# Designing a nanobody against an ATP synthase delta/epsilon domain protein

The target is the ATP synthase F1 complex delta/epsilon subunit N-terminal domain-containing protein from Candidatus Gottesmanbacteria.

Target sequence: MAPLTLHVRINSPEKVIWEGEAEWVSSENTAVKFDILPMHSNFISVIEKKPIRVKSGGKEESYSFDRSVIYAHKNSVLIYTHI

Starting nanobody, numbered sequentially along the chain: QVQLQESGGGLVQPGSSLRLSCAASGFTFSKYSMHWVRQAPGKGPEWVSIIFYVGNITNYATSVKGRFSISRDNPSKTLYLQMNSLRPEDSAVYYCARPKNPLYEHFGTTDGLDYRGQGTQVTVSS

All structures and binding outcomes here come from computation, not from measurement.

## Design 1

What do L103S and F107T, both in CDR3, do to the starting nanobody?

Prediction: The modelled interface deteriorates sharply, and no reliable binding pose emerges. In the starting binder, Leu103 lies against target Val46, and Phe107 against target Asn42, Phe43, Ile44, Tyr71 and His73. Their backbones hydrogen-bond to those of Val46 and Asn42, respectively. Small polar side chains probably cannot cover this largely nonpolar surface, though either edit could be responsible. The start remains the running best.

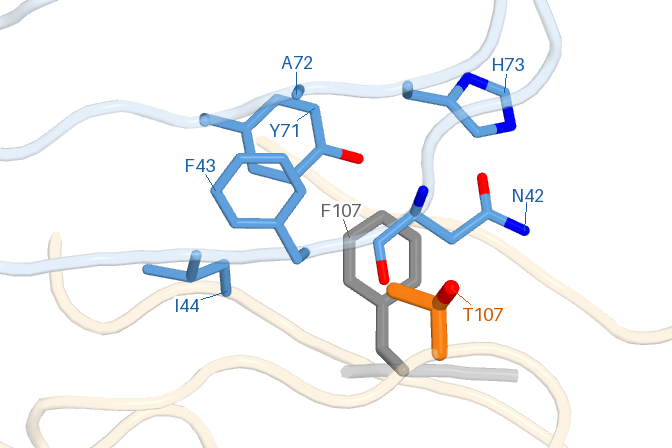
F107T, with the variant laid onto the earlier pose, shows the old side chain in gray, the new in orange, and target residues including Phe43, Ile44 and Tyr71 in blue. The close-ups each come from a single predicted structure, whose polar contacts are dashed; the text follows the consensus of the predictions, so the two can differ.

## Design 2

How does the starting nanobody respond to G55M in CDR2 and L103M in CDR3?

Prediction: Predicted affinity increases, and both edits enter the running best. Binder Gly55 only grazes target Tyr80, whereas Met55 rests against both Val69 and Tyr80, plausibly burying more nonpolar surface. Binder Met103 trades leucine's contacts with target Val46 for a backbone hydrogen bond to Asn29 and contact with Ala31, in a target loop. Other contacts shift too, with binder Phe52 gaining target Ser45 and Val46, and neither edit can take sole credit.

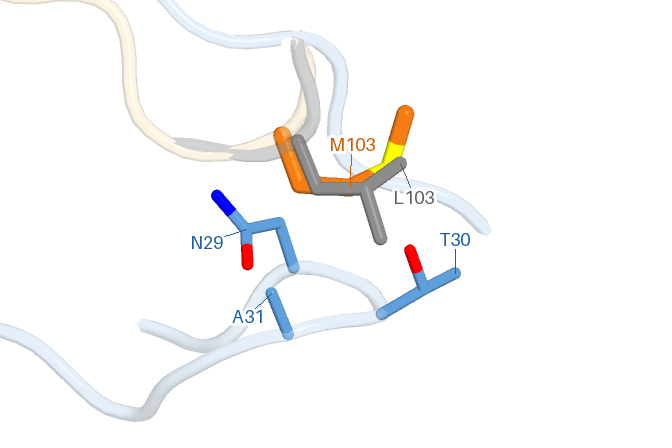
L103M is shown near target Asn29, Thr30 and Ala31, with the old binder laid onto the new pose.

## Design 3

What follows from V54I in CDR2 together with H106Y in CDR3?

Prediction: Predicted binding is weaker, so the running best is unchanged. Binder Val54 sits against target Val46 and Val69, which the larger isoleucine only brushes. Binder Tyr106 keeps histidine's contact with target Phe43 but lacks its hydrogen bond to the Asn42 backbone. Either loss might matter, and this pair does not separate them.

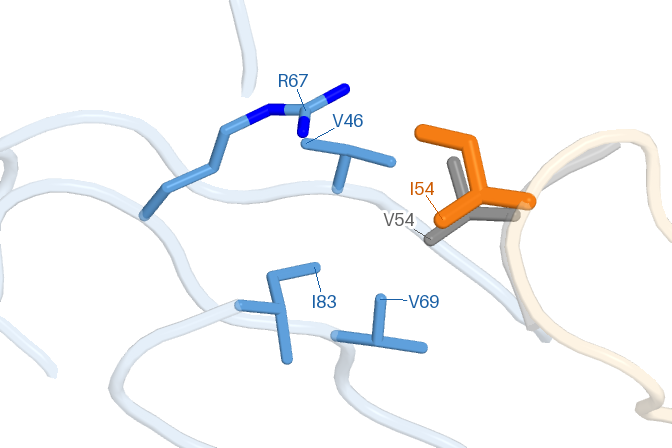
V54I is shown with target Val46, Arg67, Val69 and Ile83.

## Design 4

What happens when H106I and F107L replace neighboring CDR3 rings with aliphatic side chains?

Prediction: The pair is predicted to destabilize the complex and is dropped. Binder Ile106 loses the hydrogen bond to target Asn42 and scarcely reaches Phe43. Binder Leu107 retains the backbone bond to Asn42 and most of phenylalanine's contacts, but not target His73. Flat rings may cover this aromatic patch better. Elsewhere, binder Met103 gains backbone pairing with target Val46, while binder Phe52 loses Ser45 and Val46.

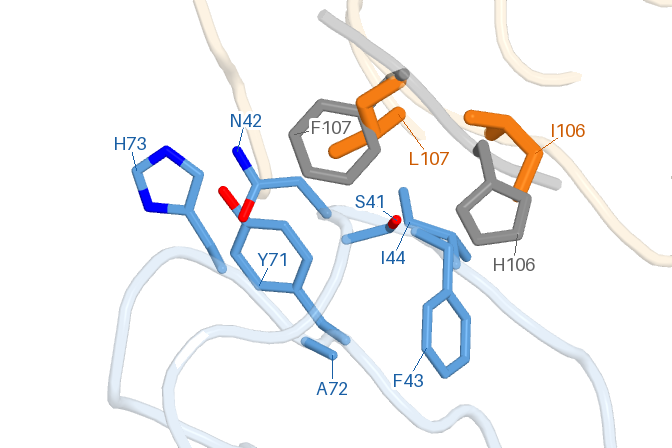
H106I and F107L appear beside target Asn42, Phe43, Ile44, Tyr71 and His73.

## Design 5

How does the running best fare with N59S in CDR2 and E105L in CDR3?

Prediction: Predicted affinity decreases, and neither edit is kept. Binder Asn59 hydrogen-bonds to target Tyr71 and His73, which the shorter serine hardly reaches. Binder Leu105 preserves glutamate's backbone pairing and contact with target Ile44 and adds contact with Ser45. The lost polar bonds seem the likelier cause, although the edits are not tested apart.

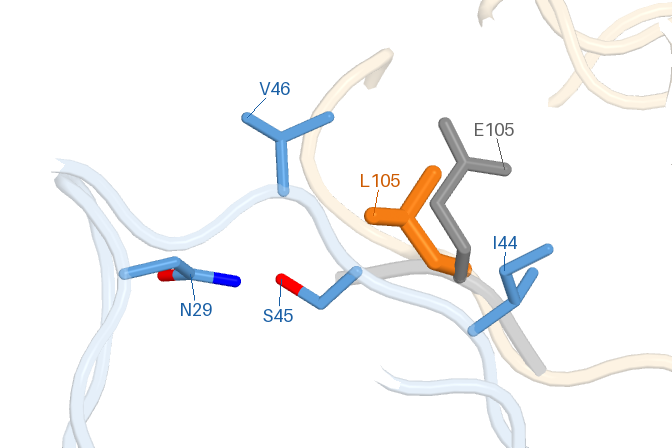
E105L is shown with target Asn29, Ile44, Ser45 and Val46.

## Design 6

What is the effect of combining N59H with M103Y?

Prediction: Predicted binding is much weaker, leaving Design 2 as the running best. Binder His59 touches target Tyr71 and His73 but hydrogen-bonds only to Tyr71. Binder Tyr103 gives up methionine's contacts with target Asn29 and Ala31 for a backbone bond to Ser45, and binder Phe52 loses target Ser45 and Val46. The bulkier rings may shift how the loops sit.

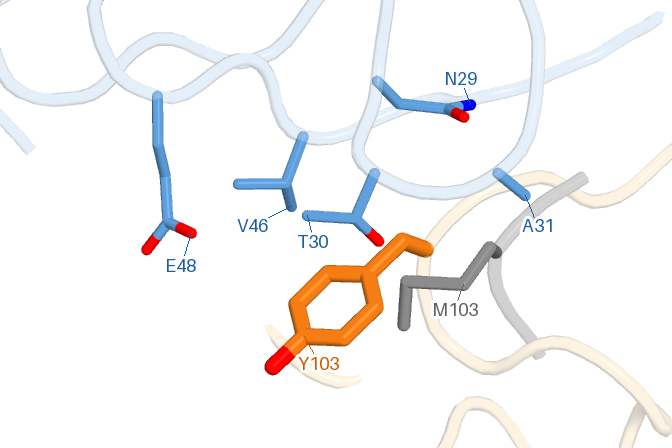
M103Y appears with target Asn29, Ala31, Val46 and Glu48.

## Design 7

What comes of shortening side chains in CDR2 and CDR3 through I57A and E105D?

Prediction: The modelled interface deteriorates severely, with no dependable pose, and both edits are discarded. In the running best, binder Ile57 nestles against target Ile44, Tyr71 and Tyr80, a hydrophobic surface that alanine would probably leave uncovered. Binder Glu105 pairs with the backbone of target Ile44, and aspartate generally suits strand geometry less well. Either effect could contribute.

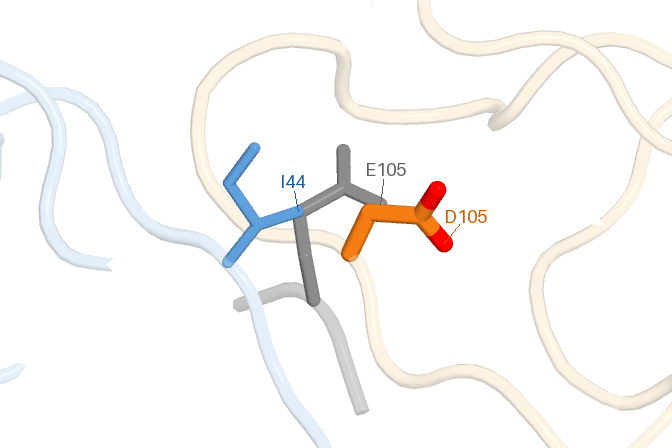
E105D is shown next to target Ile44.

## Design 8

How do M55V and F107S affect the complex?

Prediction: They are predicted to destabilize it greatly and are not retained. The binder can no longer be placed with confidence, so only the old contacts offer clues. Valine may fall short of target Val69 and Tyr80, which binder Met55 reaches. Serine removes the binder's Phe107 ring from target Phe43, Ile44 and Tyr71, echoing the small polar replacement in Design 1.

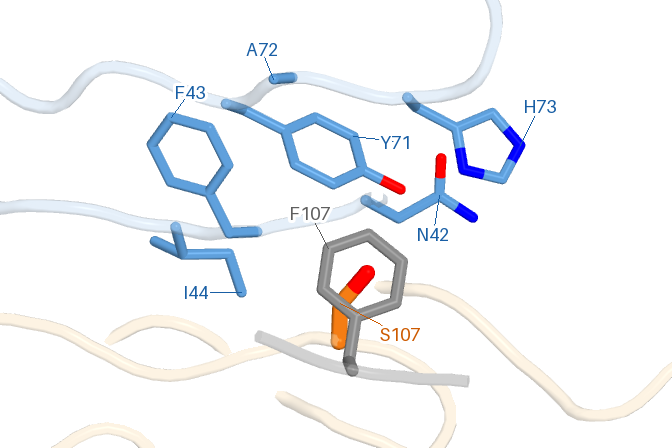
F107S is shown among target Asn42, Phe43, Ile44, Tyr71 and His73.

## Design 9

What happens when N59H is paired with H106F?

Prediction: Predicted affinity decreases steeply, and Design 2 stays in place. Binder His59 keeps asparagine's hydrogen bonds to target Tyr71 and His73. Binder Phe106 still meets target Phe43 but cannot make histidine's side-chain bond to the Asn42 backbone. These modest contact changes do not explain so large a drop.

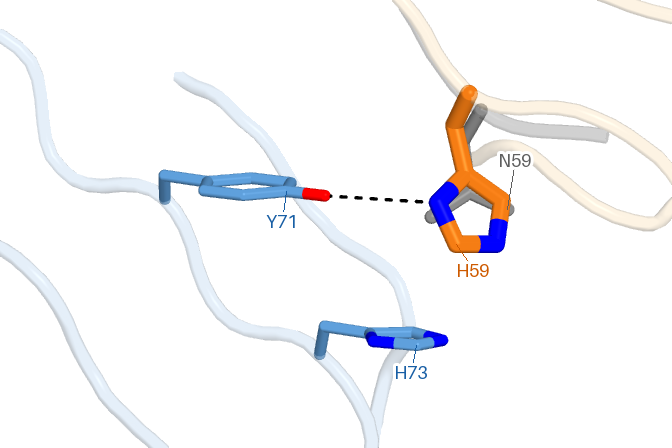
N59H appears beside target Tyr71 and His73.

## Design 10

What results from enlarging CDR2 side chains with F52Y and V54W?

Prediction: Predicted binding is far weaker, no trustworthy pose is found, and the edits are set aside. Binder Phe52 lies across target Ile44, Ser45, Val46 and Val69, with binder Val54 touching the same valines. This mostly nonpolar patch may have no room for an added hydroxyl, a bulky indole, or both.

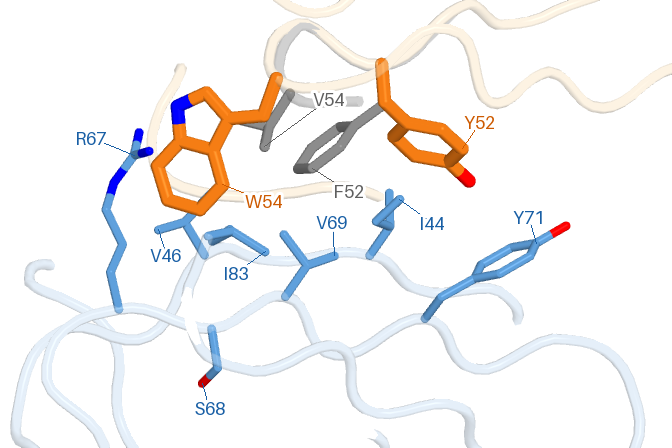
F52Y and V54W are shown near target Ile44, Val46 and Val69, with the variant laid onto the earlier pose.

## Design 11

How do N59K in CDR2 and Y104S in CDR3 change the modelled interface?

Prediction: It deteriorates markedly, leaving the pose uncertain and the running best unchanged. Long, charged lysine may be unable to reproduce binder Asn59's bonds to target Tyr71 and His73. Serine also removes the ring that binder Tyr104 lays against target Val32 and Phe43, probably exposing nonpolar surface.

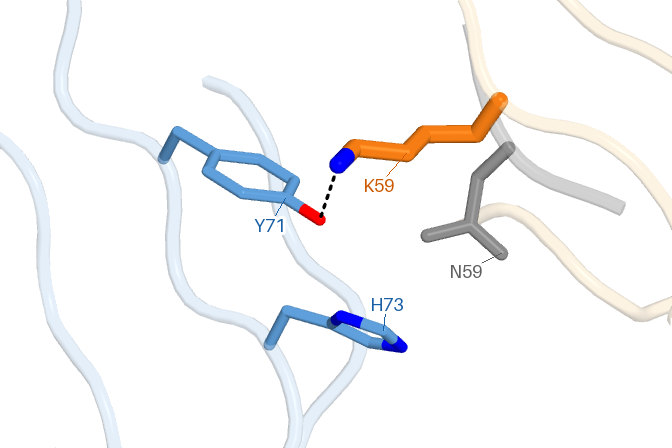
N59K is shown with target Tyr71 and His73.

## Design 12

What do the adjacent CDR3 edits E105T and H106Y do together?

Prediction: Predicted binding is stronger, making this the running best. Binder Thr105 loses glutamate's packing against target Ile44 but keeps the backbone pairing, which a β-branched residue may favor. Binder Tyr106 loses the bond to target Asn42 and rests against Ser41 and Phe43. Binder Met103 now pairs with the backbone of target Val46, although binder Met55 loses target Val69. H106Y also appears in Design 3, where predicted binding is weaker, so tyrosine does not guarantee a gain.

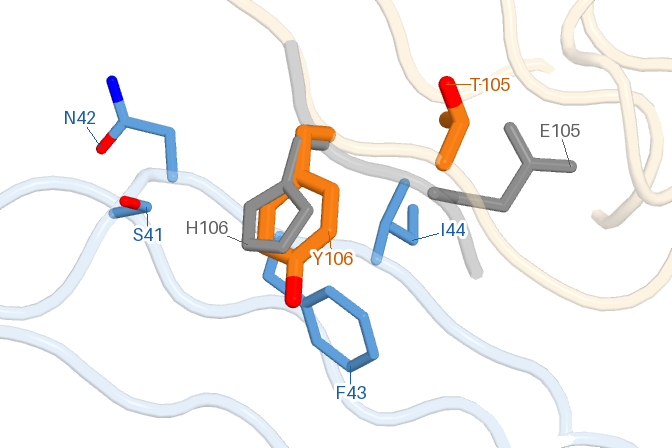
E105T and H106Y appear along target Ser41, Asn42, Phe43 and Ile44.

## Design 13

What is the effect of placing leucines in CDR2 through Y53L and M55L?

Prediction: The edits are predicted to stabilize the complex, and both join the running best. Binder Leu53 maintains tyrosine's contact with target Val46. Where binder Met55 meets only target Tyr80, Leu55 also reaches Val69 and Ile83, although binder Val54 loses Val69. Branched leucine may fit this hydrophobic patch better, but its contribution is not isolated from that of Y53L.

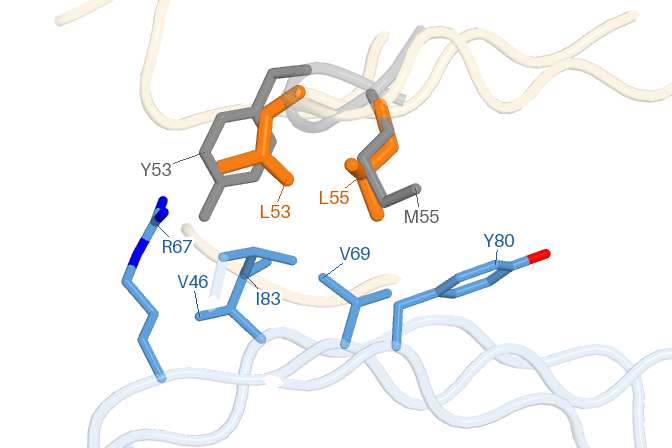
Y53L and M55L are shown with target Val46, Val69, Tyr80 and Ile83.

## Design 14

How does the running best respond to F52K and T105Y?

Prediction: Predicted affinity decreases sharply, with no credible pose, so neither edit carries forward. Lysine would bring a charge to where binder Phe52 covers target Ile44, Val46 and Val69, probably at a cost. A large ring replacing binder Thr105 might also disturb its backbone pairing with target Ile44.

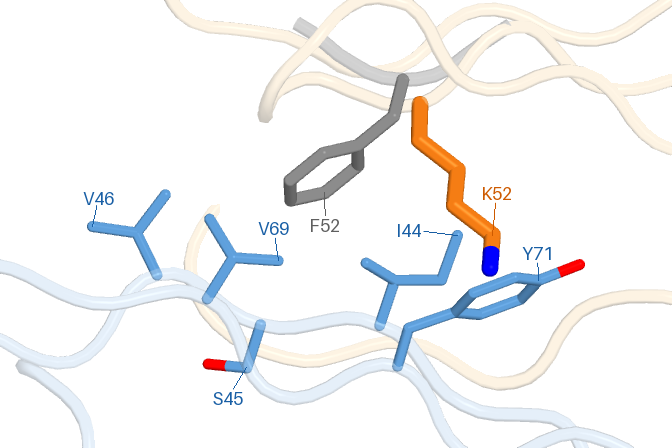
F52K is shown near target Ile44, Ser45, Val46 and Val69, with the variant laid onto the earlier pose.

## Design 15

What follows when T105W and Y106W put tryptophans side by side in CDR3?

Prediction: The modelled interface deteriorates greatly, and Design 13 remains the running best. The variant has no reliable pose to inspect. Before the edits, binder Thr105 pairs with target Ile44 and binder Tyr106 leans on target Phe43. The indoles may be too bulky for the loop to lie along this strand.

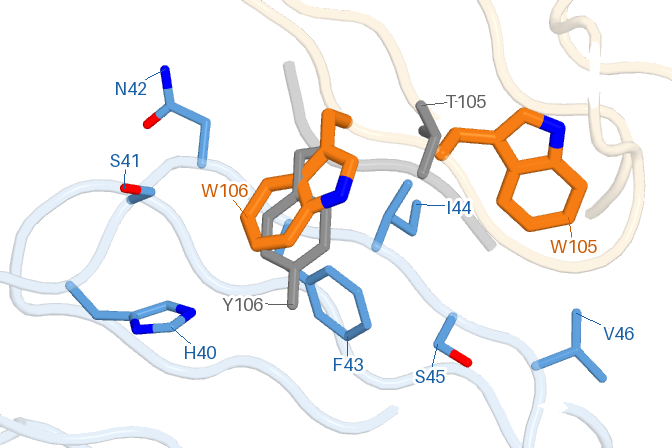
T105W and Y106W appear beside the target stretch from His40 to Val46.

## Design 16

What happens when Y104F and T105V each take a hydroxyl out of CDR3?

Prediction: Predicted binding is much weaker, and the pair is dropped. Binder Phe104 keeps tyrosine's contacts with target Phe43 and Ser45 but moves from Asn29 and Ala31 to Val32 and Phe34. Binder Val105 retains the backbone bond to target Ile44. In CDR2, Phe52 loses target Ser45 and Leu53 loses target Val46. A hydroxyl may help position the loop, but the contacts do not clearly account for the size of the loss.

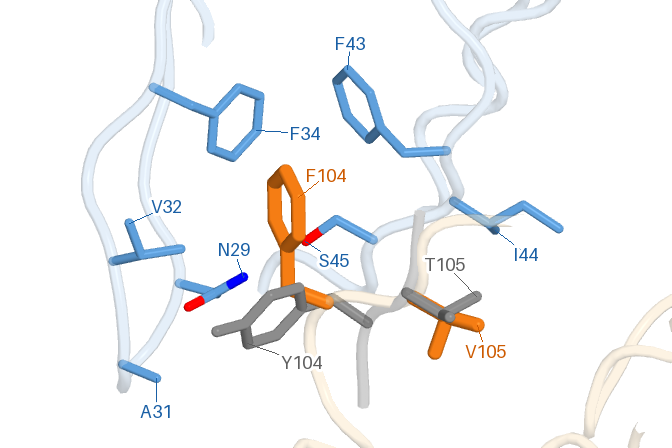
Y104F and T105V are shown with target Asn29, Ala31, Val32, Phe34, Phe43 and Ile44.

## Design 17

How does the complex fare with N59W and T105W?

Prediction: The pair is predicted to destabilize it severely, leaving no convincing pose, and is not kept. Tryptophan probably cannot match the compact hydrogen bonding of binder Asn59 to target Tyr71 and His73. At binder position 105, it may crowd the pairing with target Ile44, as suspected in Design 15, though T105W is never tested alone.

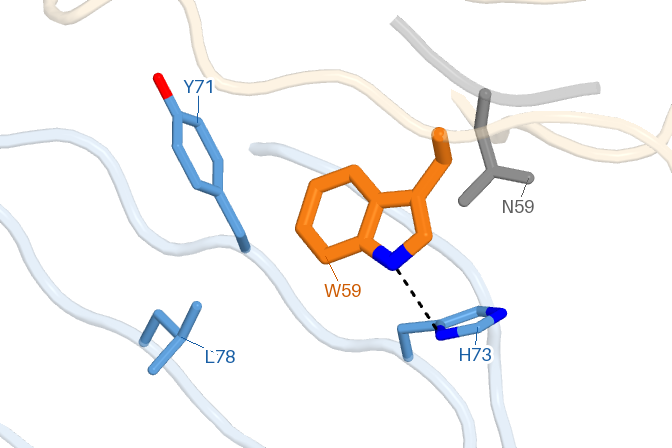
N59W appears with target Tyr71, His73 and Leu78.

## The overall best design

Design 13 is the overall best, with much stronger predicted binding than the start and a confidently modelled interface. It carries Y53L, G55L (by way of methionine), L103M, E105T and H106Y.

Final sequence: QVQLQESGGGLVQPGSSLRLSCAASGFTFSKYSMHWVRQAPGKGPEWVSIIFLVLNITNYATSVKGRFSISRDNPSKTLYLQMNSLRPEDSAVYYCARPKNPMYTYFGTTDGLDYRGQGTQVTVSS

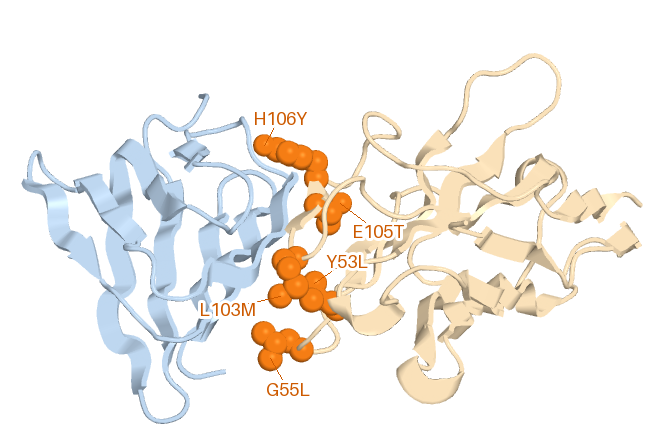
The whole final complex shows the target in pale blue and the binder in pale orange, with side chains that differ from the start as orange spheres.

## What this target wants from a binder

The predictions favor a CDR3 that runs along the target strand, with the backbones of binder positions 103, 105 and 107 bonded to target Val46, Ile44 and Asn42. The preferred side chains are flexible, nonpolar methionine at 103, compact threonine at 105, and aromatic Tyr104, Tyr106 and Phe107 around target Phe43.

In CDR2, they favor hydrophobic cover: binder Phe52 over target Ile44, Val46 and Val69, binder Leu53 on Val46, binder Leu55 against Val69, Tyr80 and Ile83, and binder Ile57 against Tyr71 and Tyr80. Binder Asn59 supplies hydrogen bonds to target Tyr71 and His73, and every design that replaces it has weaker predicted binding.

The predictions disfavor binders with small polar residues at 103, 104 or 107, lysine or tyrosine at 52, larger residues at 54, alanine at 57, large rings or aspartate at 105, or the joint loss of the hydroxyls at 104 and 105. Because all edits come in pairs, each preference at a single position remains an inference.